# Mutating a nanobody against ribonuclease VapC

The target is ribonuclease VapC from Phycicoccus sp.: MTSIVVDTSAVMAIVRAEPGAEWLSRQLRDSDHRLMSSATGLELGIVLESRTTTLTALDAIRSLQIELAPFDEEQFELGLRAWRMYGRGRHPASLNYGDCFTYALAKITGHAILCVGNDFARADLPVLTPPQT

The starting nanobody, numbered sequentially rather than by an antibody scheme, is: QVQLVESGGGLVQPGGRLRLSCAASGFTSSILLMQWYRQSPGTERELVAAINMGNGRTDYGDSVKGRFTISRDNAKTTVYLEMNSLKPEDTATYYCSAFSQRWVYWGRGTQVTVSS

The predicted pose of the binder on its target:
């Protein structure tokens, strides 16, 4: 059984067919559970629906079979600690506000993060990101 | 086997028009979204047009609004891209994609070249 935490960047890359979208889709298909913080889900909705009218966040989440996990106080504490250690202006990982939700869920569950870019990899968590060519 | 087959590309003069087709076959789940993307050498893929296969809502890239129209034929599981008033900057490989349960499928692409 393979479980992953899905960041907004992965969903956006898939939906917009950015470089690596096929690779990212294979990781989703090959996983047994796909988790996303409910806070990350809201971020996804804002980003996606600001750019298009053809697909809602719920459509994407349901079609990709992503399970939303509630954001809670423990995750708040983990996210704030992550920002203190790896945040923008503090560390090369340069985590932003939205990254902290994904980080916190990945930290509490112990699962790798499906994402695009290097921010999470420069912190202390395992990542799944498209290989460069 | 799931397939997306693009057709209709070619060489056309500026101001000309083309119609691209993307035929989808072998899908066991309903297709939520079909899209056209394009890519020129040295650039990133760019969304051209999208259509929700369930409700018919469409969206377009800013550079093609008013010139390109996406449409669907659900009976044939096919989408079309009508391209009018073509410009040299529309020169690219055009890819069809289909978003179906947990998987994005891609066609092999069809070349469109706009040149005098």
């Amino acid at each position: 059984m393979t479980s992953i935490v899905v960041d907004t960047s992965a969903v956006m890359a898939i939906v917009r067919a950015e470089p690596g979208a096929e690779w990212l889709s294979r990781q989703l298909r090959d996983s047994d559970h796909r988790l996303m913080s409910s806070a990350t889900g809201l971020e996804l909705g804002i980003v996606l629906e600001s750019r298009t009218t053809t697909l809602t966040a719920l459509d994407a989440i349901r079609s990709l079979q992503i399970e939303l996990a509630p954001f809670d106080e423990e995750q708040f504490e983990l996210g704030l600690r992550a920002w203190r250690m790896y945040g923008r202006g503090r560390h090369p990982a340069s985590l932003n506000y939205g990254d902290c939700f994904t980080y916190a869920l990945a930290k509490i569950t112990g699962h790798a993060i499906l994402c695009v870019g290097n921010d999470f990899a420069r912190a202390d968590l395992p990542v799944l990101t498209p290989p460069q060519t | 086997q799931v397939q997306l087959v693009e057709s209709g590309g070619g060489l056309v003069q500026p101001g000309g028009r083309l119609r691209l087709s993307c035929a989808a076959s072998g899908f066991t789940s309903s297709i939520l979204l079909m899209q056209w993307y394009r890519q020129s050498p040295g650039t990133e893929r760019e969304l051209v047009a999208a259509i929700n296969m369930g409700n018919g809502r469409t969206d377009y890239g800013d550079s093609v609004k008013g010139r390109f129209t996406i449409s669907r034929d659900n009976a044939k599981t096919t989408v079309y891209l009508e391209m009018n008033s073509l410009k040299p900057e529309d020169t690219a490989t055009y890819y069809c994609s289909a978003f179906s349960q947990r998987w994005v499928y891609w066609g092999r692409g069809t070349q469109v070249t706009v040149s005098s």

All structures and outcomes here are computed predictions, and none has been checked by experiment.

## L32G

What happens when the binder's L32, in CDR1, becomes glycine?

Predicted affinity is far lower, and the starting design remains the running best. L32 rests against target L55 and D59, whereas the glycine design cannot be placed reliably on the target. Removing the side chain probably takes away a nonpolar contact and loosens the loop.

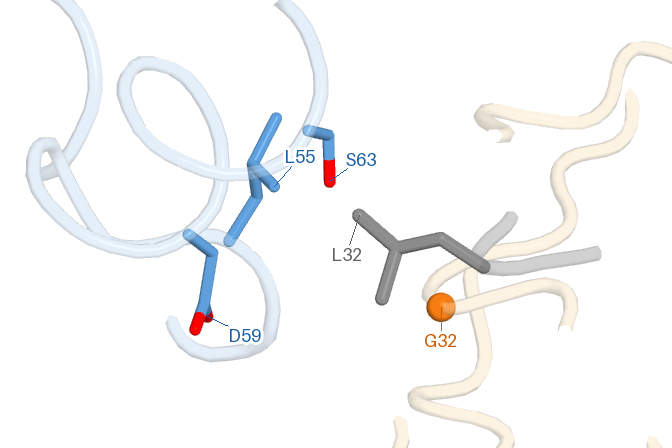
L32G, with the old residue in gray, the new one in orange and target L55, D59 and S63 in blue. In every panel, a dashed line is a polar contact in that particular model; a bond that most other predictions lack is treated as absent in the text.

## L33F

How does phenylalanine fare at the next CDR1 position?

This design ranks worse than the start and is dropped. L33 only grazes target T54 and L55, and with F33 no dependable binding pose emerges. The rigid ring may be too bulky for this spot, though there are no new contacts to confirm that.

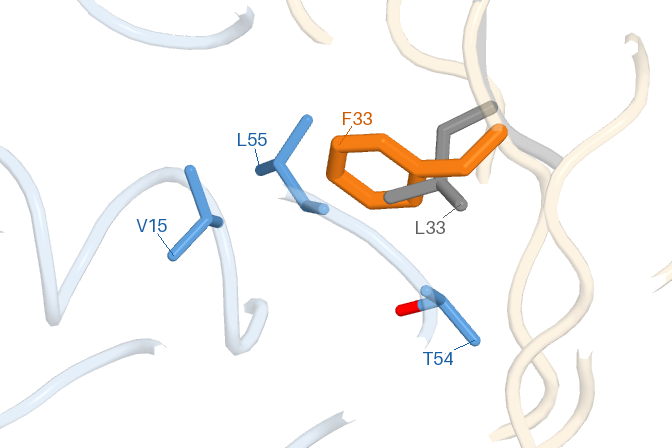
L33F beside target V15, T54 and L55.

## N52V and W103D

What comes of pairing N52V in CDR2 with W103D in CDR3?

The pair ranks far worse, so neither is kept. N52 hydrogen-bonds to the backbone of target T54, which a valine side chain cannot do. W103 lies against target S25, R26 and R29, and although aspartate complements arginine in charge, it lacks the ring's broad surface. The new pose is uncertain, and either mutation could be responsible.

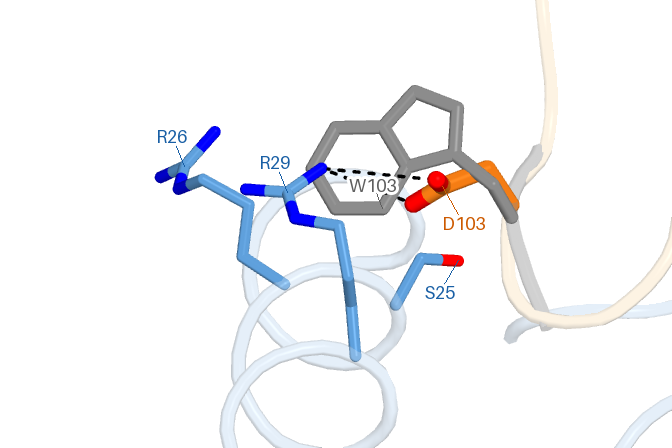
W103D with target S25, R26 and R29.

## F99L and R102S

What if two CDR3 side chains shrink, through F99L and R102S?

Predicted affinity is about unchanged, and the start stays the running best. F99 packs against target S63 and L64, while L99 only brushes I14, V15 and L64. R102 contacts target L64 and hydrogen-bonds to S63 and Q65, but presses its positive charge against target R34. S102 instead touches target L28 and L64, with a backbone hydrogen bond to S25, and binder L33 gains contact with target T54. Relief from repulsion may offset the lost packing.

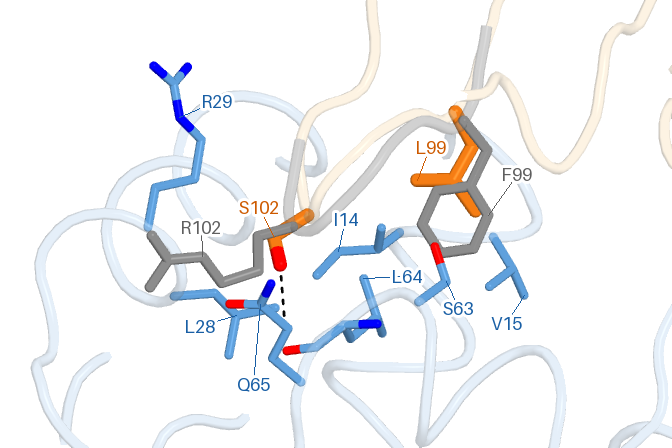
R102S and F99L among target I14, V15, L28, S63, L64 and Q65.

## N52D and V104L

How does the binder respond to N52D in CDR2 plus V104L in CDR3?

Its predicted affinity is lower, and both are set aside. Beforehand, N52 bonds to the backbone of target T54 and V104 sits against target I14; afterwards the pose is unreliable. Aspartate cannot donate a hydrogen bond as asparagine does, and leucine has a different shape from valine, but their effects cannot be separated.

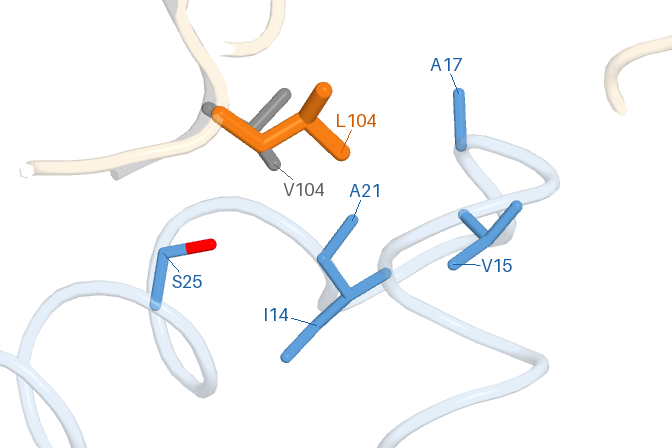
V104L, laid onto the earlier design's pose, near target I14, V15, A17, A21 and S25.

## R102M

What does methionine do in place of the binder's R102?

The design ranks better and becomes the running best. M102 keeps arginine's packing against target R34, L64 and Q65 and adds L28 and R29. The hydrogen bonds to target S63 and Q65 give way to a backbone bond to S25, and binder Y37 stops packing against target R16. A long, uncharged side chain probably suits this patch because it reaches the leucines without repelling the arginines.

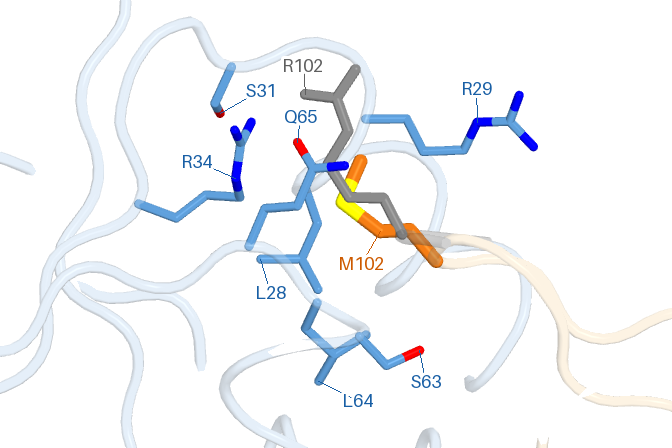
R102M surrounded by target L28, R29, R34, L64 and Q65.

## Q101G and V104I

With M102 in place, what follows from Q101G and V104I in CDR3?

Predicted affinity is higher, and both are carried forward. I104 retains valine's contact with target I14 and extends to A21. Position 101 stays peripheral, trading a faint touch on target S63 for one on R29. Binder R45 gains a salt bridge with target E22, while binder F99 loses packing against target V15 and S63. Isoleucine may fill the nonpolar patch more fully, or glycine may let the loop resettle; neither is tested alone.

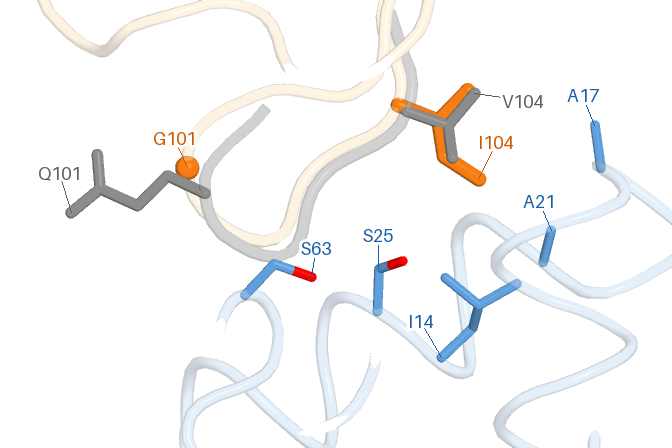
V104I and Q101G with target I14, A17, A21, S25 and S63.

## M102S

Where does the design rank with serine replacing the binder's M102?

It ranks far worse, so methionine stays. M102 lies against target R29, R34, L64 and Q65, but serine merely skims S25, S63 and L64. Elsewhere, binder L32 gains packing against target D59, and the binder's own D59 loses it against target T52. Serine appeared harmless when it replaced arginine alongside F99L, perhaps because it also removed a repulsion. Here it gives up packing with no such compensation.

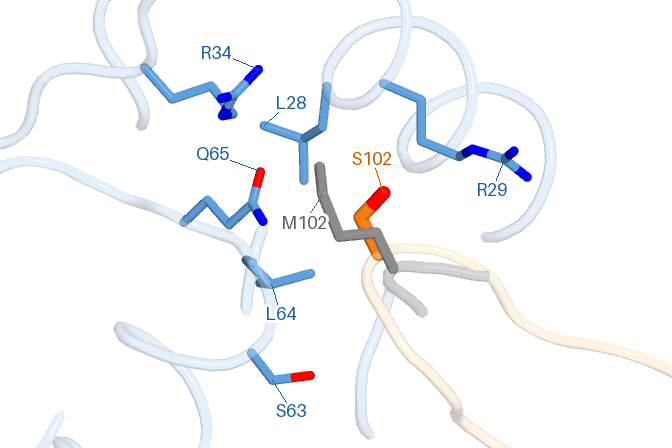
M102S facing target R29, R34, S63, L64 and Q65.

## Q35S

What is the effect of shortening Q35, at the end of CDR1, to serine?

The result is higher predicted affinity and a new running best. Q35, which initially hydrogen-bonds to the backbone of target V15, hardly reaches that residue by this stage, and S35 has no lasting target contact. The contacts do not explain the gain.

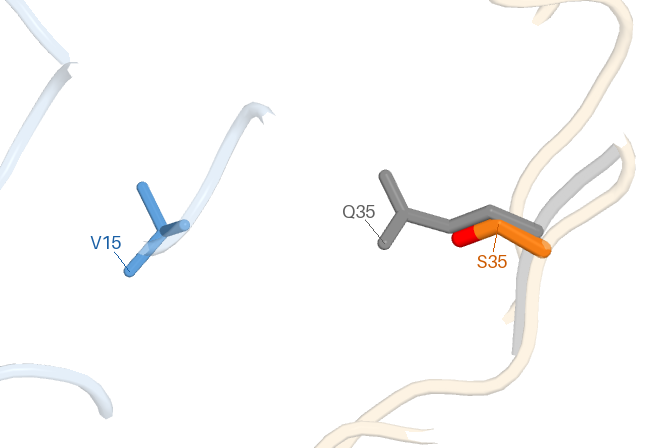
Q35S near target V15.

## N52G and F99L

How do N52G in CDR2 and F99L in CDR3 fare together?

They rank better and join the running best. G52 gives up asparagine's bond to the backbone of target T54, but binder N55 and D59 gain hydrogen bonds to target T53, with D59 releasing its bond to target T52. L99 packs against target V15, where F99 meets I14 and L64. Binder M102 and W103 lose packing against target Q65 and S25, respectively. Glycine may let CDR2 settle more closely along the target loop, although the credit cannot be divided between the mutations.

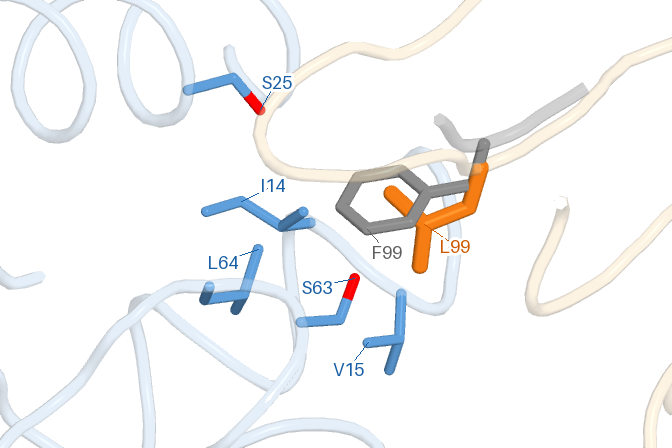
F99L among target I14, V15, S25, S63 and L64.

## D59S

What if the binder's D59, in CDR2, becomes serine?

Predicted affinity is much lower, and aspartate is retained. It nestles against target T52, T53 and T54, hydrogen-bonding to the backbone of T53 and T54 and to the T53 side chain. Serine makes only glancing contact with T52 and T54. Binder T58 also loses its backbone bond to target T53, and a new bond from binder N55 to the target T54 backbone apparently cannot compensate.

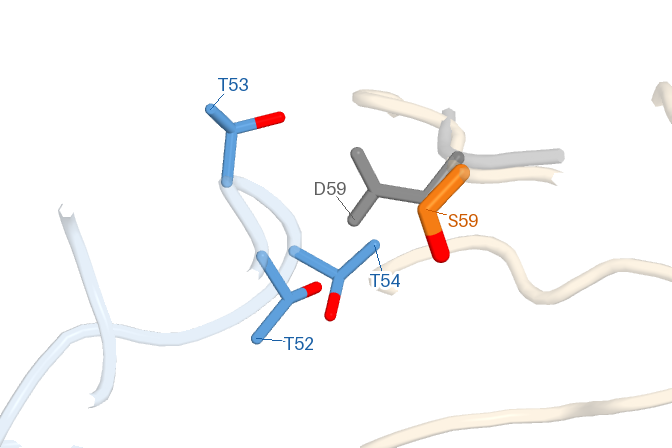
Binder mutation D59S against target T52, T53 and T54.

## I51H

How does histidine compare with isoleucine at CDR2 position 51?

The two designs rank about level, so I51 stays. Either residue touches target T54 only lightly, which suggests that this side chain contributes little to the interface.

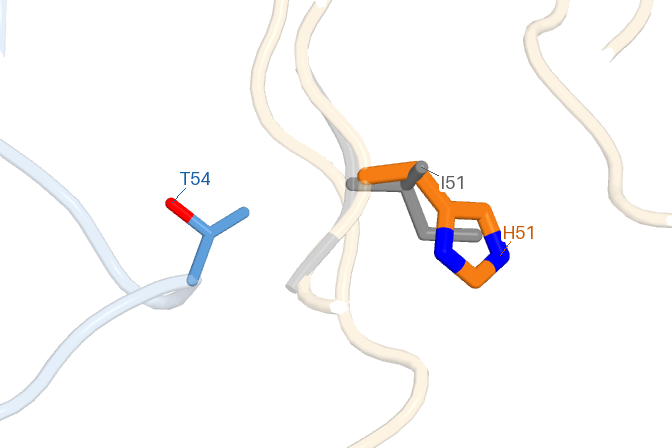
I51H beside target T54.

## D59T

And what does threonine do in place of the binder's D59?

The design ranks far worse, leaving the running best as it is. Like serine, threonine scarcely reaches target T52 and T54. Aspartate's hydrogen bonds disappear, along with the backbone bond from binder T58 to target T53. A short, hydroxyl-bearing side chain seems unable to replace a carboxylate, which can accept several hydrogen bonds at once.

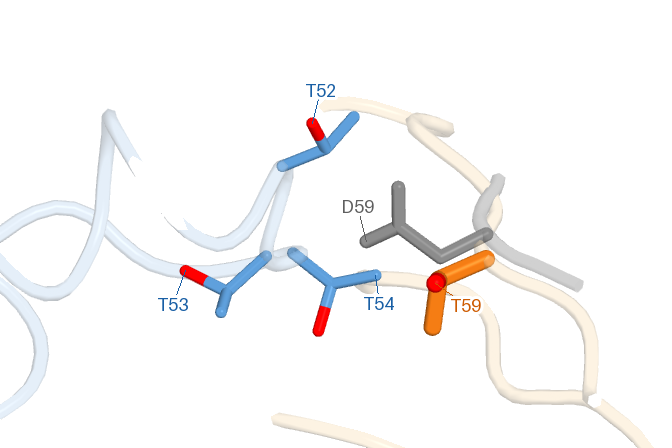
Binder mutation D59T with target T52, T53 and T54.

## L32I and G52H

What results from L32I in CDR1 combined with G52H in CDR2?

Predicted affinity ends up far lower, and neither is kept. L32 fits against target L55, D59 and S63, which the differently branched isoleucine only grazes. H52 contacts target T54 and hydrogen-bonds to target D59, yet binder N55 and D59 lose their bonds to target T53. Earlier contacts with target T52, Q65 and S25 return. Histidine may undo the arrangement that arrived with glycine, but weaker packing at position 32 could matter as well.

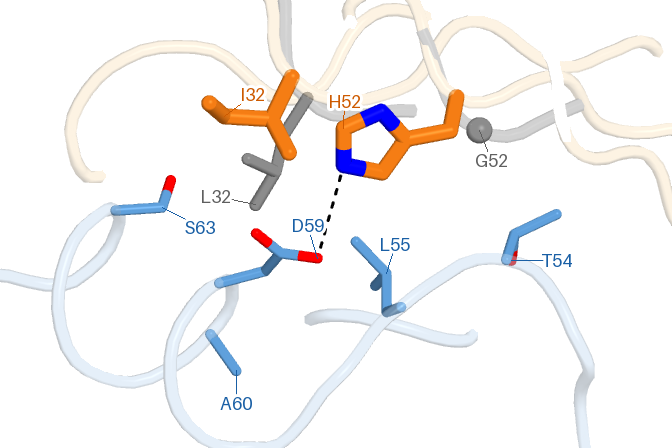
L32I and G52H near target T54, L55, D59, A60 and S63.

## D59R

What happens when D59R reverses the charge at this CDR2 position?

It ranks far worse than the running best, which keeps aspartate. Arginine abandons the hydrogen bonds to target T53 and T54 and lies against the likewise positive target R16. Binder R45 loses its links to target A17 and E22, and binder T58 its bond to target T53. These losses and the repulsion probably outweigh new packing by binder L33 and I104 against target V15 and E22.

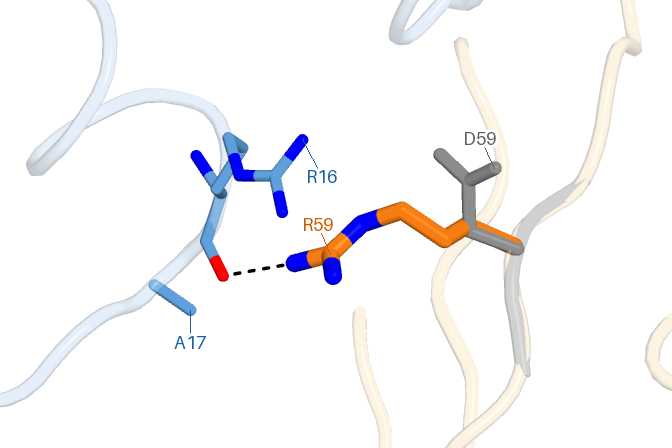
Binder mutation D59R near target R16 and A17, with the old binder laid onto the new pose.

## T58N

How does the design respond to T58N in CDR2?

Predicted affinity holds roughly steady, and T58 is retained. Both residues bond to target T53 through their own backbone, which likely explains the tolerance. Binder I104 loses its packing against target I14 without an evident cost.

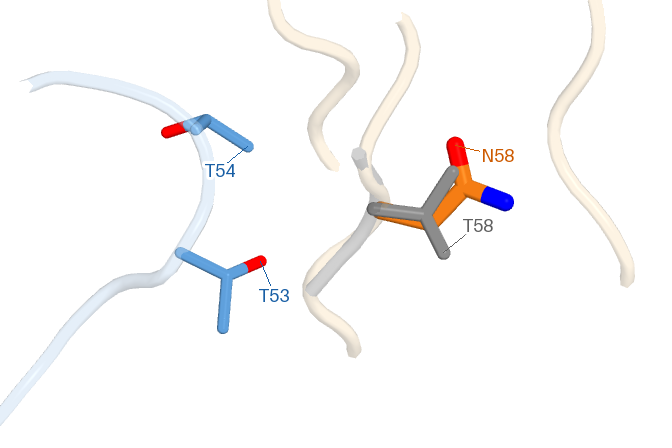
T58N alongside target T53 and T54.

## R57K

What comes of exchanging R57 in CDR2 for lysine?

The ranking is about the same, and R57 stays. Both side chains are long and positive, and both rest against target T53, so this contact does not appear to need arginine in particular.

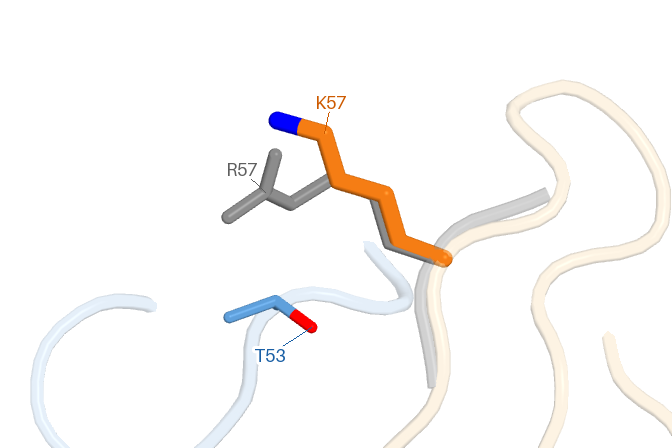
R57K next to target T53.

## The overall best design

The best design comes from the N52G and F99L step and carries Q35S, N52G, F99L, Q101G, R102M and V104I. It ranks far better than the start, and its interface is predicted with confidence.

Its sequence is: QVQLVESGGGLVQPGGRLRLSCAASGFTSSILLMSWYRQSPGTERELVAAIGMGNGRTDYGDSVKGRFTISRDNAKTTVYLEMNSLKPEDTATYYCSALSGMWIYWGRGTQVTVSS

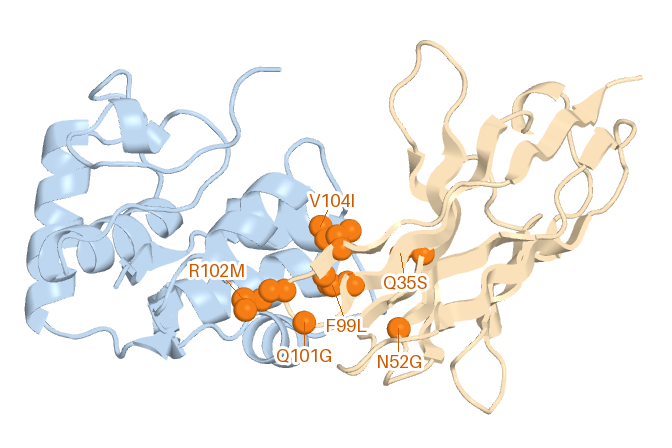
The whole final complex, with the target in pale blue, the binder in pale orange and side chains that differ from the start as orange spheres.

## What does this target want from a binder?

Along the target's T52–T54 loop, the predictions favor hydrogen bonds centered on aspartate at binder position 59, supported by N55 and the backbone of position 58. Serine, threonine and arginine at 59 all rank far worse, while the mutations tried at 51, 57 and 58 make little difference. Glycine appears to suit position 52, and designs with valine, aspartate or histidine there rank worse, though each of these comes with a second mutation.

Against the target's helices, the predictions favor nonpolar packing from CDR3. The clearest case is binder position 102, where long, neutral methionine outranks both positive arginine and short serine among target R29, R34 and L64. Binder L99 on target V15 and I104 on target I14 and A21 fit this pattern, but their contributions, like that of G101, are not isolated. Binder W103 covers target R29, and framework residues Y37, R45 and W106 add polar contacts across target R16, A17 and E22.

In CDR1, the predictions favor leucine at 32 and 33 and a small serine at 35. Overall, they argue against trimming well-packed side chains at 32 and 102, adding bulk at 33 or possibly 52, and placing positive charge beside target R16 or R34.